Mutating a minibinder against a DUF501 domain-containing protein

The target is a DUF501 domain-containing protein from Actinomycetota.

Target sequence: MPADEASVLRQLGREPRGTWRVATRCSFGYPTVIATPSLLASGEPFPTLFWLTCPHLVEAVGRLESAGEVEAWATRLATDPELAGRMRAADAVYRSARADESGGEDACASVGIAGQRDPLATKCLHAHVAAALAGAGDPVGEAVLAEIERECFSERCASGPSDTTTVA

Starting binder sequence: MVTVDIYDSNNQLVETFEYEDPEEFSIEEFLEYLSESDVDQNMVMFKLDDGEKLYSEEELEELAEKYNIDYVPFGNYLVLNISVRR

Predicted starting complex, target first:
């Protein structure tokens, strides 16, 4: 969809380097997650299947990462067997979905969510949030989403980087 | 030439380095540089323009254990997923 292409270009600051589709949308109708195969158009391997594009979510998750939540979640996964089991299940769903998105041939099969060989390592909260939004059952992403405001107040994706300050 | 692309935790390209002579490039020295940095680094992609492999699988496993990294070798590419948070 041309509107989605324009939105994703604004959200990422550049065009995605290969095939992609919108996986989820906010209530304003803008993309929040896109899905990409395991190879970029150039032939480069890229392990990220679900890419968080919503700038509001990116910023909110980034604040949690800066506050040390990556290490905190890795610790929780290491000490909670039920949570660890749910994370492994989500990782398996993610890997299967990436193979499907890639036509059955996954260039990045050795790693899962966030490019991790060990699904309990938790190297990146953005990847877990995107996986949760996309329905992989990622318990880390679901918990992060419960801690933050999931949608912006201003419909910020309606316009690109522009000067909107001339009124004041 | 070896090209190194650094991506943040949301797949955004942060920085690119280029090394003209791949024989003078050391992934270990580069990883030490990143470990001393204040910048979050979650994924690093190395590309060899001439198609030569930088490291054997054995060498990569040693680096992966030493630096707690995950890797994906594919053709002329090597993708590392690292945690540099402190």
């Amino acid at each position: 969809m041309p509107a989605d292409e324009a939105s994703v270009l604004r959200q990422l600051g550049r065009e995605p380097r290969g095939t992609w589709r919108v996986a989820t949308r906010c209530s304003f109708g803008y993309p929040t997650v896109i899905a990409t195969p395991s190879l970029l158009a150039s032939g480069e391997p890229f392990p990220t299947l679900f890419w968080l594009t919503c700038p509001h979510l990116v910023e909110a998750v980034g604040r949690l990462e800066s506050a040390g939540e990556v290490e905190a979640w890795a610790t929780r996964l290491a000490t909670d067997p039920e949570l660890a089991g749910r994370m492994r299940a989500a990782d398996a769903v993610y890997r299967s979905a990436r193979a499907d998105e890639s036509g059955g041939e996954d260039a990045c099969a050795s790693v899962g969510i966030a490019g991790q060989r060990d699904p309990l390592a938790t190297k990146c909260l953005h990847a877990h949030v995107a996986a949760a939004l996309a329905g992989a059952g990622d318990p880390v992403g679901e918990a992060v989403l419960a801690e933050i405001e999931r949608e912006c107040f201003s419909e910020r994706c309606a316009s690109g980087p522009s000067d909107t300050t001339t009124v004041a | 030439m070896v090209t190194v692309d650094i991506y943040d935790s949301n797949n955004q390209l942060v920085e690119t380095f280029e090394y003209e002579d791949p024989e003078e490039f050391s992934i270990e020295e580069f990883l030490e540089y990143l470990s001393e940095s204040d910048v979050d680094q979650n994924m690093v992609m190395f590309k060899l323009d001439d198609g030569e492999k930088l490291y054997s699988e054995e060498e990569l496993e040693e680096l992966a254990e030493k630096y707690n990294i995950d890797y994906v070798p594919f053709g002329n590419y090597l993708v590392l997923n690292i945690s540099v948070r402190r």

The structures and binding effects here are model predictions, so experiments might show something different.

Problem: Step 1 makes two mutations in the starting binder, D70Y and Y77H. Is the pair an upgrade?

Solution: No, it is predicted to be a large downgrade. Asp70, on the binder's fourth strand, forms a salt bridge with target Lys123 and a hydrogen bond to the backbone of target Arg117. Tyr77, on the fifth strand, rests against target Gly43, Glu44 and Pro45. With both replaced, the binder cannot be placed reliably, and neither mutation can be blamed alone. The starting design stays.

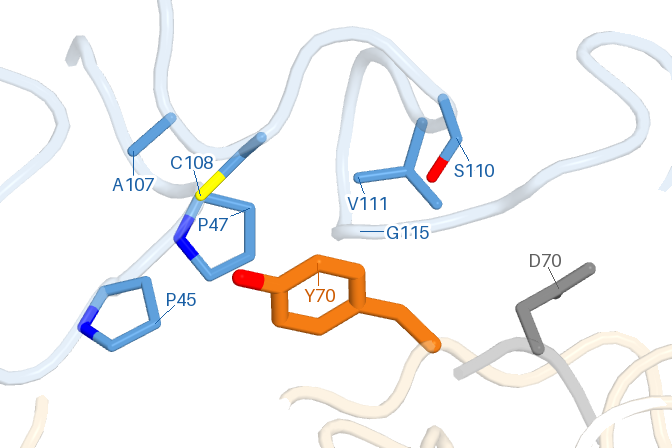
D70Y, with the old side chain in gray, the new one in orange, and target residues including Val111 and Gly115 in blue. Throughout, dashed lines are the polar contacts of just the one model drawn; the discussion ignores those that don't recur across predictions.

Problem: Step 2 tries N81V on the binder's fifth strand. How would you describe its impact on binding?

Solution: Positive, according to the prediction. Asn81 hydrogen-bonds with target Gly115 and Lys123, whereas valine simply sits against Gly115, so those bonds appear dispensable. Binder Asp70 also gains a salt bridge to target Arg117, and binder Asp40 no longer lies near the like-charged target Glu65. Either shift could contribute. N81V is kept.

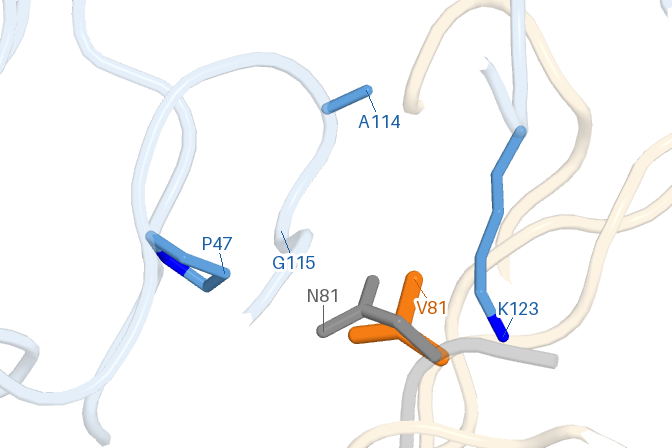
N81V beside target Pro47, Ala114, Gly115 and Lys123.

Problem: Step 3 puts Y71E on the fourth strand. Would this variant bind less well than the best design so far?

Solution: Yes, it is expected to bind far less well. Binder Tyr71 lies against target Arg117. Glutamate might seem a natural partner for arginine, but the variant has no dependable placement on the target. The ring may be needed to support the arginine or to hold its own strand in shape. Tyr71 stays.

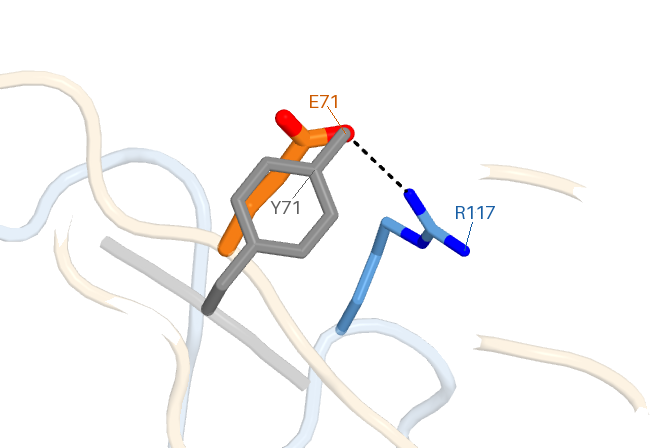
Y71E next to target Arg117.

Problem: Step 4 introduces Y7P on the first strand. Does this variant hold on to the target more tightly?

Solution: Seemingly not; its modelled grip loosens. Binder Tyr7 hydrogen-bonds to target Arg17 and leans on target Phe46, while proline makes no lasting contact. Nearby, binder Asn10 and Asn11 lose hydrogen bonds to target Leu52 and Thr48, respectively. Proline lacks a backbone amide hydrogen, so it may disturb the strand and the following loop. The mutation is dropped.

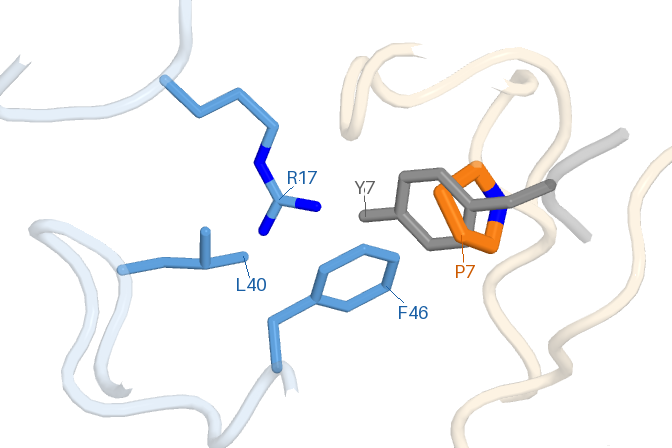
Y7P with target Arg17, Leu40 and Phe46.

Problem: Step 5 makes S83G in the loop near the binder's C-terminus. Is it an upgrade?

Solution: Yes, a predicted upgrade. Serine presses against target Lys123, which glycine only grazes. Binder Val84 now meets target Val70, and binder Tyr7 settles against target Arg17, although binder Gln12 and Leu13 lose their packing against target Leu12 and Arg14. Glycine's flexible backbone may let the neighboring valine reach a hydrophobic partner. S83G is carried forward.

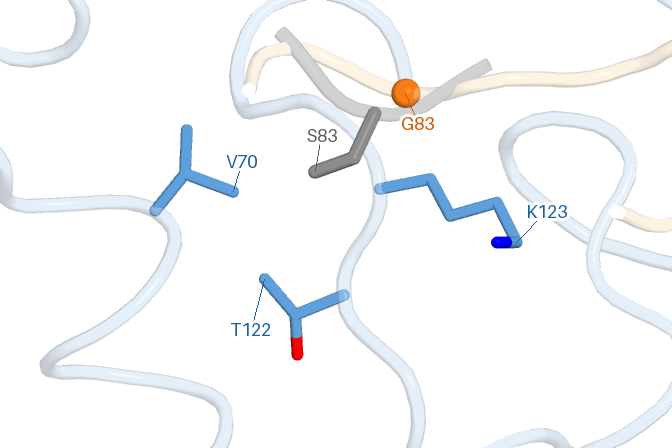
S83G near target Val70, Thr122 and Lys123.

Problem: Step 6 places S9P in the loop after the first strand. What is its impact on binding?

Solution: Negligible, the prediction suggests. Binder Ser9 hydrogen-bonds to target Glu65 and His126, while proline only brushes these residues and Cys124. Perhaps the bonds are worth little in competition with water, or a stiffer loop offsets their loss. Ser9 remains.

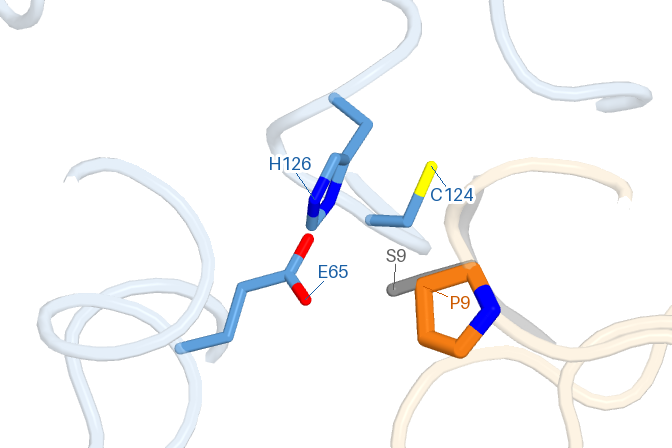
S9P facing target Glu65, Cys124 and His126.

Problem: Step 7 combines N11Y, in that same loop, with V81Q on the fifth strand. Would this variant bind less well than the best design so far?

Solution: No, it is predicted to bind better. Binder Tyr11 gives up asparagine's hydrogen bond to target Thr48, keeps contact with Phe46 and Trp51, and reaches Cys124. An aromatic ring plausibly suits this largely nonpolar patch. Binder Gln81 touches target Ala114 as well as Gly115. Elsewhere, binder Lys47 gains a salt bridge to target Glu44, and binder Val79 meets target Pro47. The credit cannot be divided between the mutations, and both are kept.

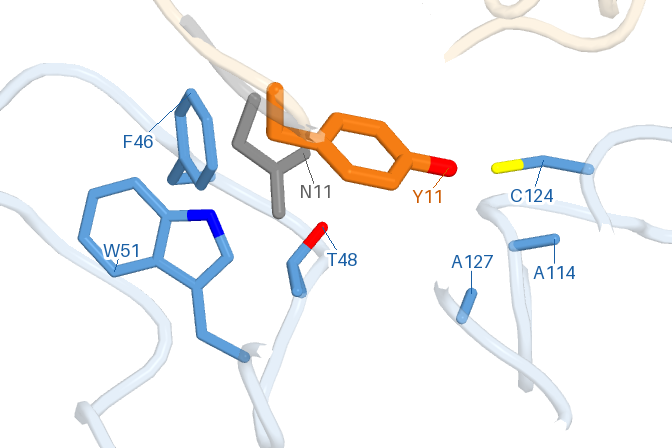
N11Y among target residues including Phe46, Thr48, Trp51 and Cys124.

Problem: Step 8 changes the binder's C-terminal residue with R86K. Does the variant hold on more tightly?

Solution: Seemingly not; its computed grip stays similar. Arg86 has no stable partner on the target, and lysine only skims target Glu65. Exchanging one positive side chain for another at a loosely engaged end probably alters little. Arg86 is retained.

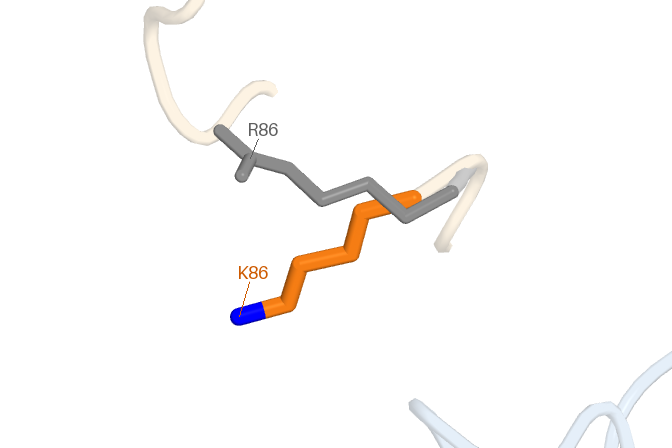
R86K, with no target residue close enough to be drawn.

Problem: Step 9 tries Q12I, beside binder Tyr11. Is this an upgrade?

Solution: No, the prediction makes it more of a sidegrade. Glutamine's hydrogen bond to target Arg14 gives way to hydrophobic contact between isoleucine and target Leu12, and binder Arg86 picks up contact with target Ser66. The gains and the loss seem to balance, and Gln12 stays.

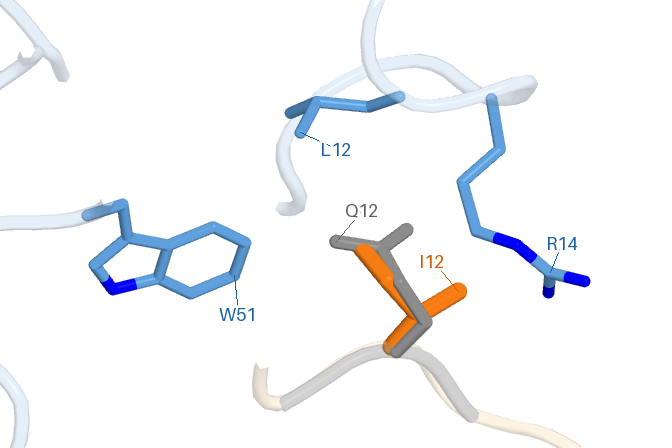
Q12I with target Leu12, Arg14 and Trp51.

Problem: Step 10 pairs E61S, on the binder's second helix, with D70N on its fourth strand. How would you describe their impact on binding?

Solution: Strongly negative, as modelled. Binder Glu61 forms a salt bridge with target Arg117, and binder Asp70 pairs with both Arg117 and Lys123. With these acids made neutral, no trustworthy bound arrangement emerges. Lost charge complementarity is a likely cause, though this step cannot show which acid matters more. Neither mutation is kept.

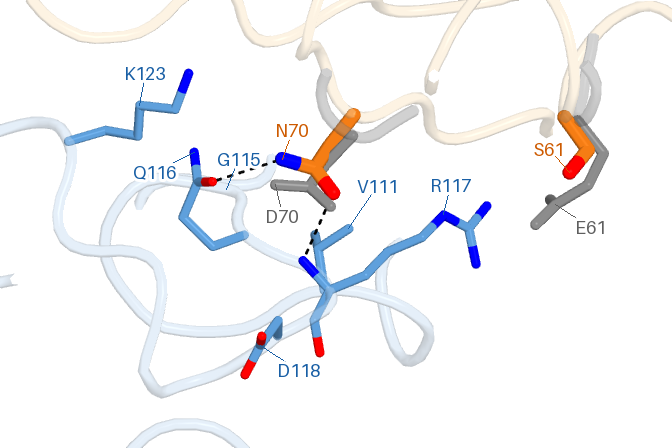
D70N and E61S near target residues including Gln116, Arg117 and Lys123.

Problem: Step 11 makes D70N alone. Would this variant bind less well than the best design so far?

Solution: Yes, far less well in the prediction. Asparagine is close to aspartate in size and can still hydrogen-bond, but it cannot form salt bridges with target Arg117 and Lys123. Even with Glu61 present, the binder's placement becomes uncertain. This points to a need for negative charge at position 70, and D70N could account for the previous result by itself. Asp70 stays.

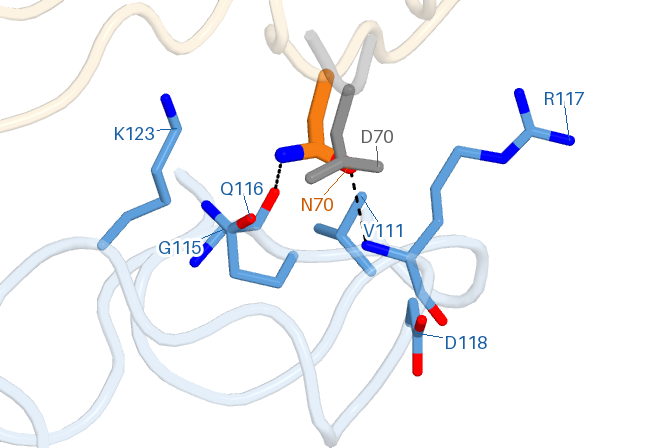
D70N beside target Val111, Gly115, Gln116, Arg117, Asp118 and Lys123.

Problem: Step 12 combines K47P on the third strand with F74N on the fourth. Does the variant hold on more tightly?

Solution: Seemingly not; its predicted grip loosens sharply. Proline removes the salt bridge between binder Lys47 and target Glu44. Binder Phe74 nestles against target Leu39, Pro45 and Ala107, a nonpolar patch where asparagine scarcely reaches Pro45. Binder Met45 and Val79 also lose contact with target Pro45 and Pro47, respectively. Lost packing, lost charge pairing or a distorted strand could each be responsible. Both mutations are discarded.

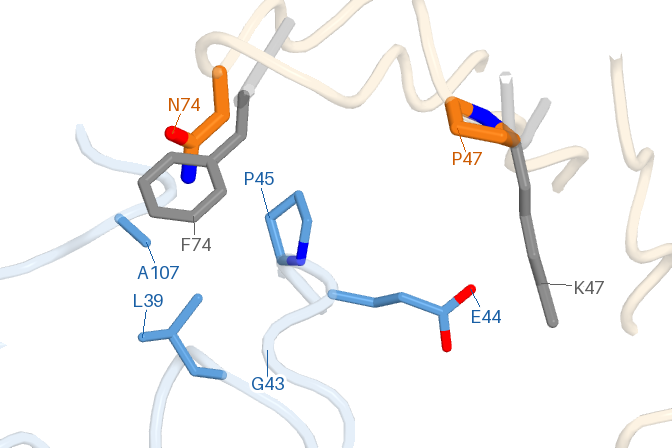
F74N and K47P with target Leu39, Gly43, Glu44, Pro45 and Ala107.

Problem: Step 13 makes D70E on the fourth strand. Is it an upgrade?

Solution: No, a predicted downgrade, though milder than D70N. Glutamate keeps the salt bridge to target Arg117 and the hydrogen bond to its backbone, but touches target Lys123 without pairing with its charge. Farther away, binder Tyr11 loses target Trp51, and binder Lys47 loses target Glu44. The extra methylene may nudge the binder out of position, suggesting that length matters along with charge. Aspartate is retained.

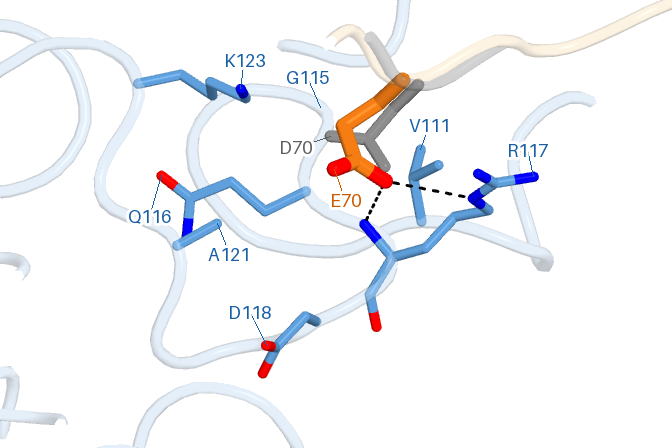
D70E among target residues including Gly115, Gln116, Arg117 and Lys123.

Problem: Step 14 tries E61D on the second helix. What is its impact on binding?

Solution: Most likely negligible, going by the prediction. The shorter acid loses its salt bridge to target Arg117, and so does binder Asp70. Charge pairing with this arginine therefore seems to contribute little, which hints that target Lys123 is the more important charged partner for Asp70. Glu61 remains.

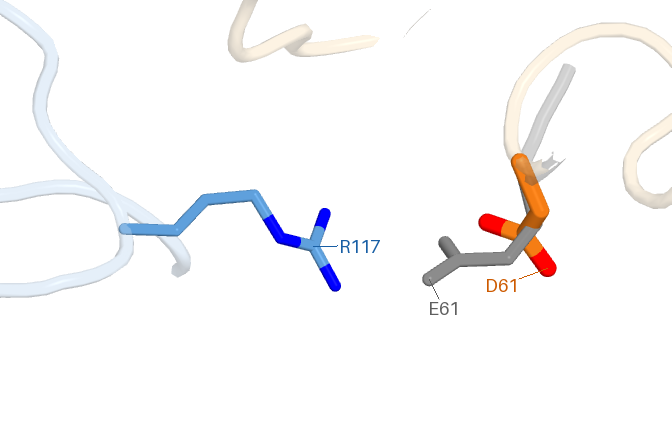
E61D near target Arg117.

Problem: Step 15 puts E61Q at the same position. Would this variant bind less well than the best design so far?

Solution: No, it is expected to bind about as well. Glutamine keeps glutamate's length without its charge, and the salt bridge to target Arg117 goes with no stable contact in its place. As with E61D, that bridge appears optional. The mutation is not adopted.

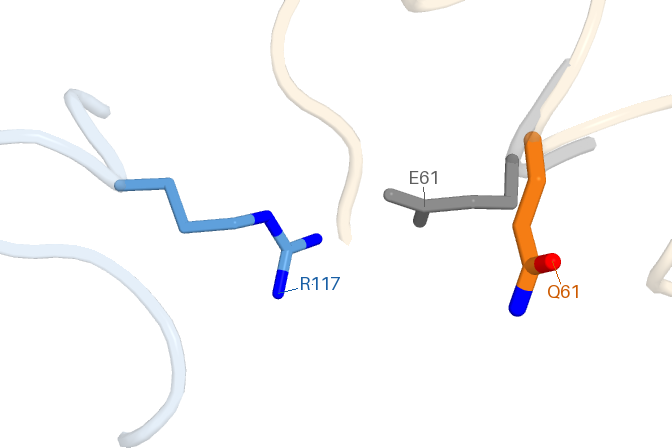
E61Q near target Arg117.

Problem: Step 16 makes Y11G in the loop after the first strand. Does the variant hold on more tightly?

Solution: Seemingly not; its modelled grip becomes much looser. Binder Tyr11 lies across target Phe46, Trp51 and Cys124, while glycine makes only glancing contact with Arg14, Phe46 and Trp51. Binder Lys47 also loses its salt bridge to target Glu44. A new hydrogen bond from binder Gln81 to the backbone of target Ala114 apparently cannot make up for the missing ring. Tyr11 stays.

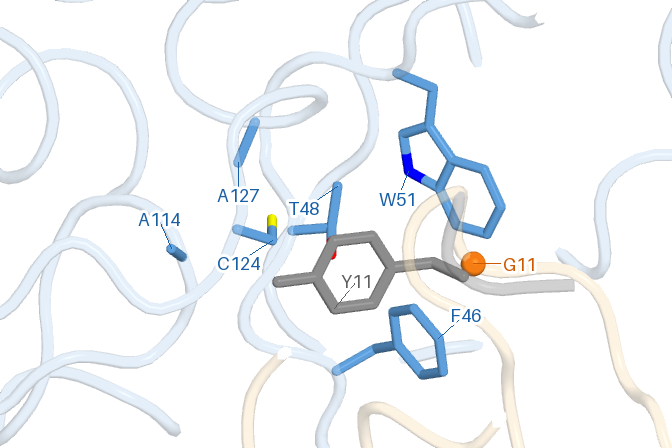
Y11G with target residues including Phe46, Trp51 and Cys124.

The best design overall comes from step 7. It carries N11Y, N81Q (by way of valine) and S83G, and it is predicted to bind far better than the start, with a confidently modelled interface.

Final binder sequence: MVTVDIYDSNYQLVETFEYEDPEEFSIEEFLEYLSESDVDQNMVMFKLDDGEKLYSEEELEELAEKYNIDYVPFGNYLVLQIGVRR

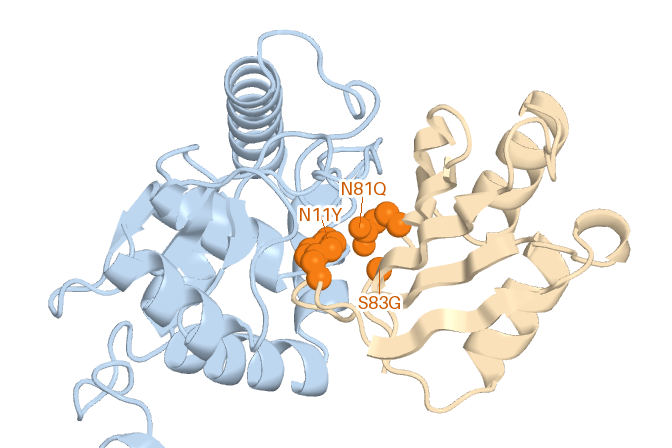
The whole final complex, with the target in pale blue, the binder in pale orange, and side chains that differ from the start as orange spheres.

The predictions favor a binder with a short acid at position 70, facing target Lys123 and the backbone of Arg117. They also favor tyrosine at binder position 11 against target Phe46, Trp51 and Cys124, at position 7 against Arg17 and Phe46, and at position 71 against Arg117. Binder Phe74, Tyr77 and Lys47 cover the surface around target Glu44 and Pro45 and look worth preserving, though each is changed only alongside another mutation. Glycine is preferred to serine at binder position 83. At 81, valine is preferred to asparagine, and glutamine does well in company with Tyr11.

Binder positions 9, 12, 61 and 86 tolerate the substitutions tried, even when a hydrogen bond or salt bridge disappears. What the predictions discourage is neutralizing or lengthening the binder's Asp70, putting glutamate at 71, removing the side chain at 11, or placing proline in the strand at 7.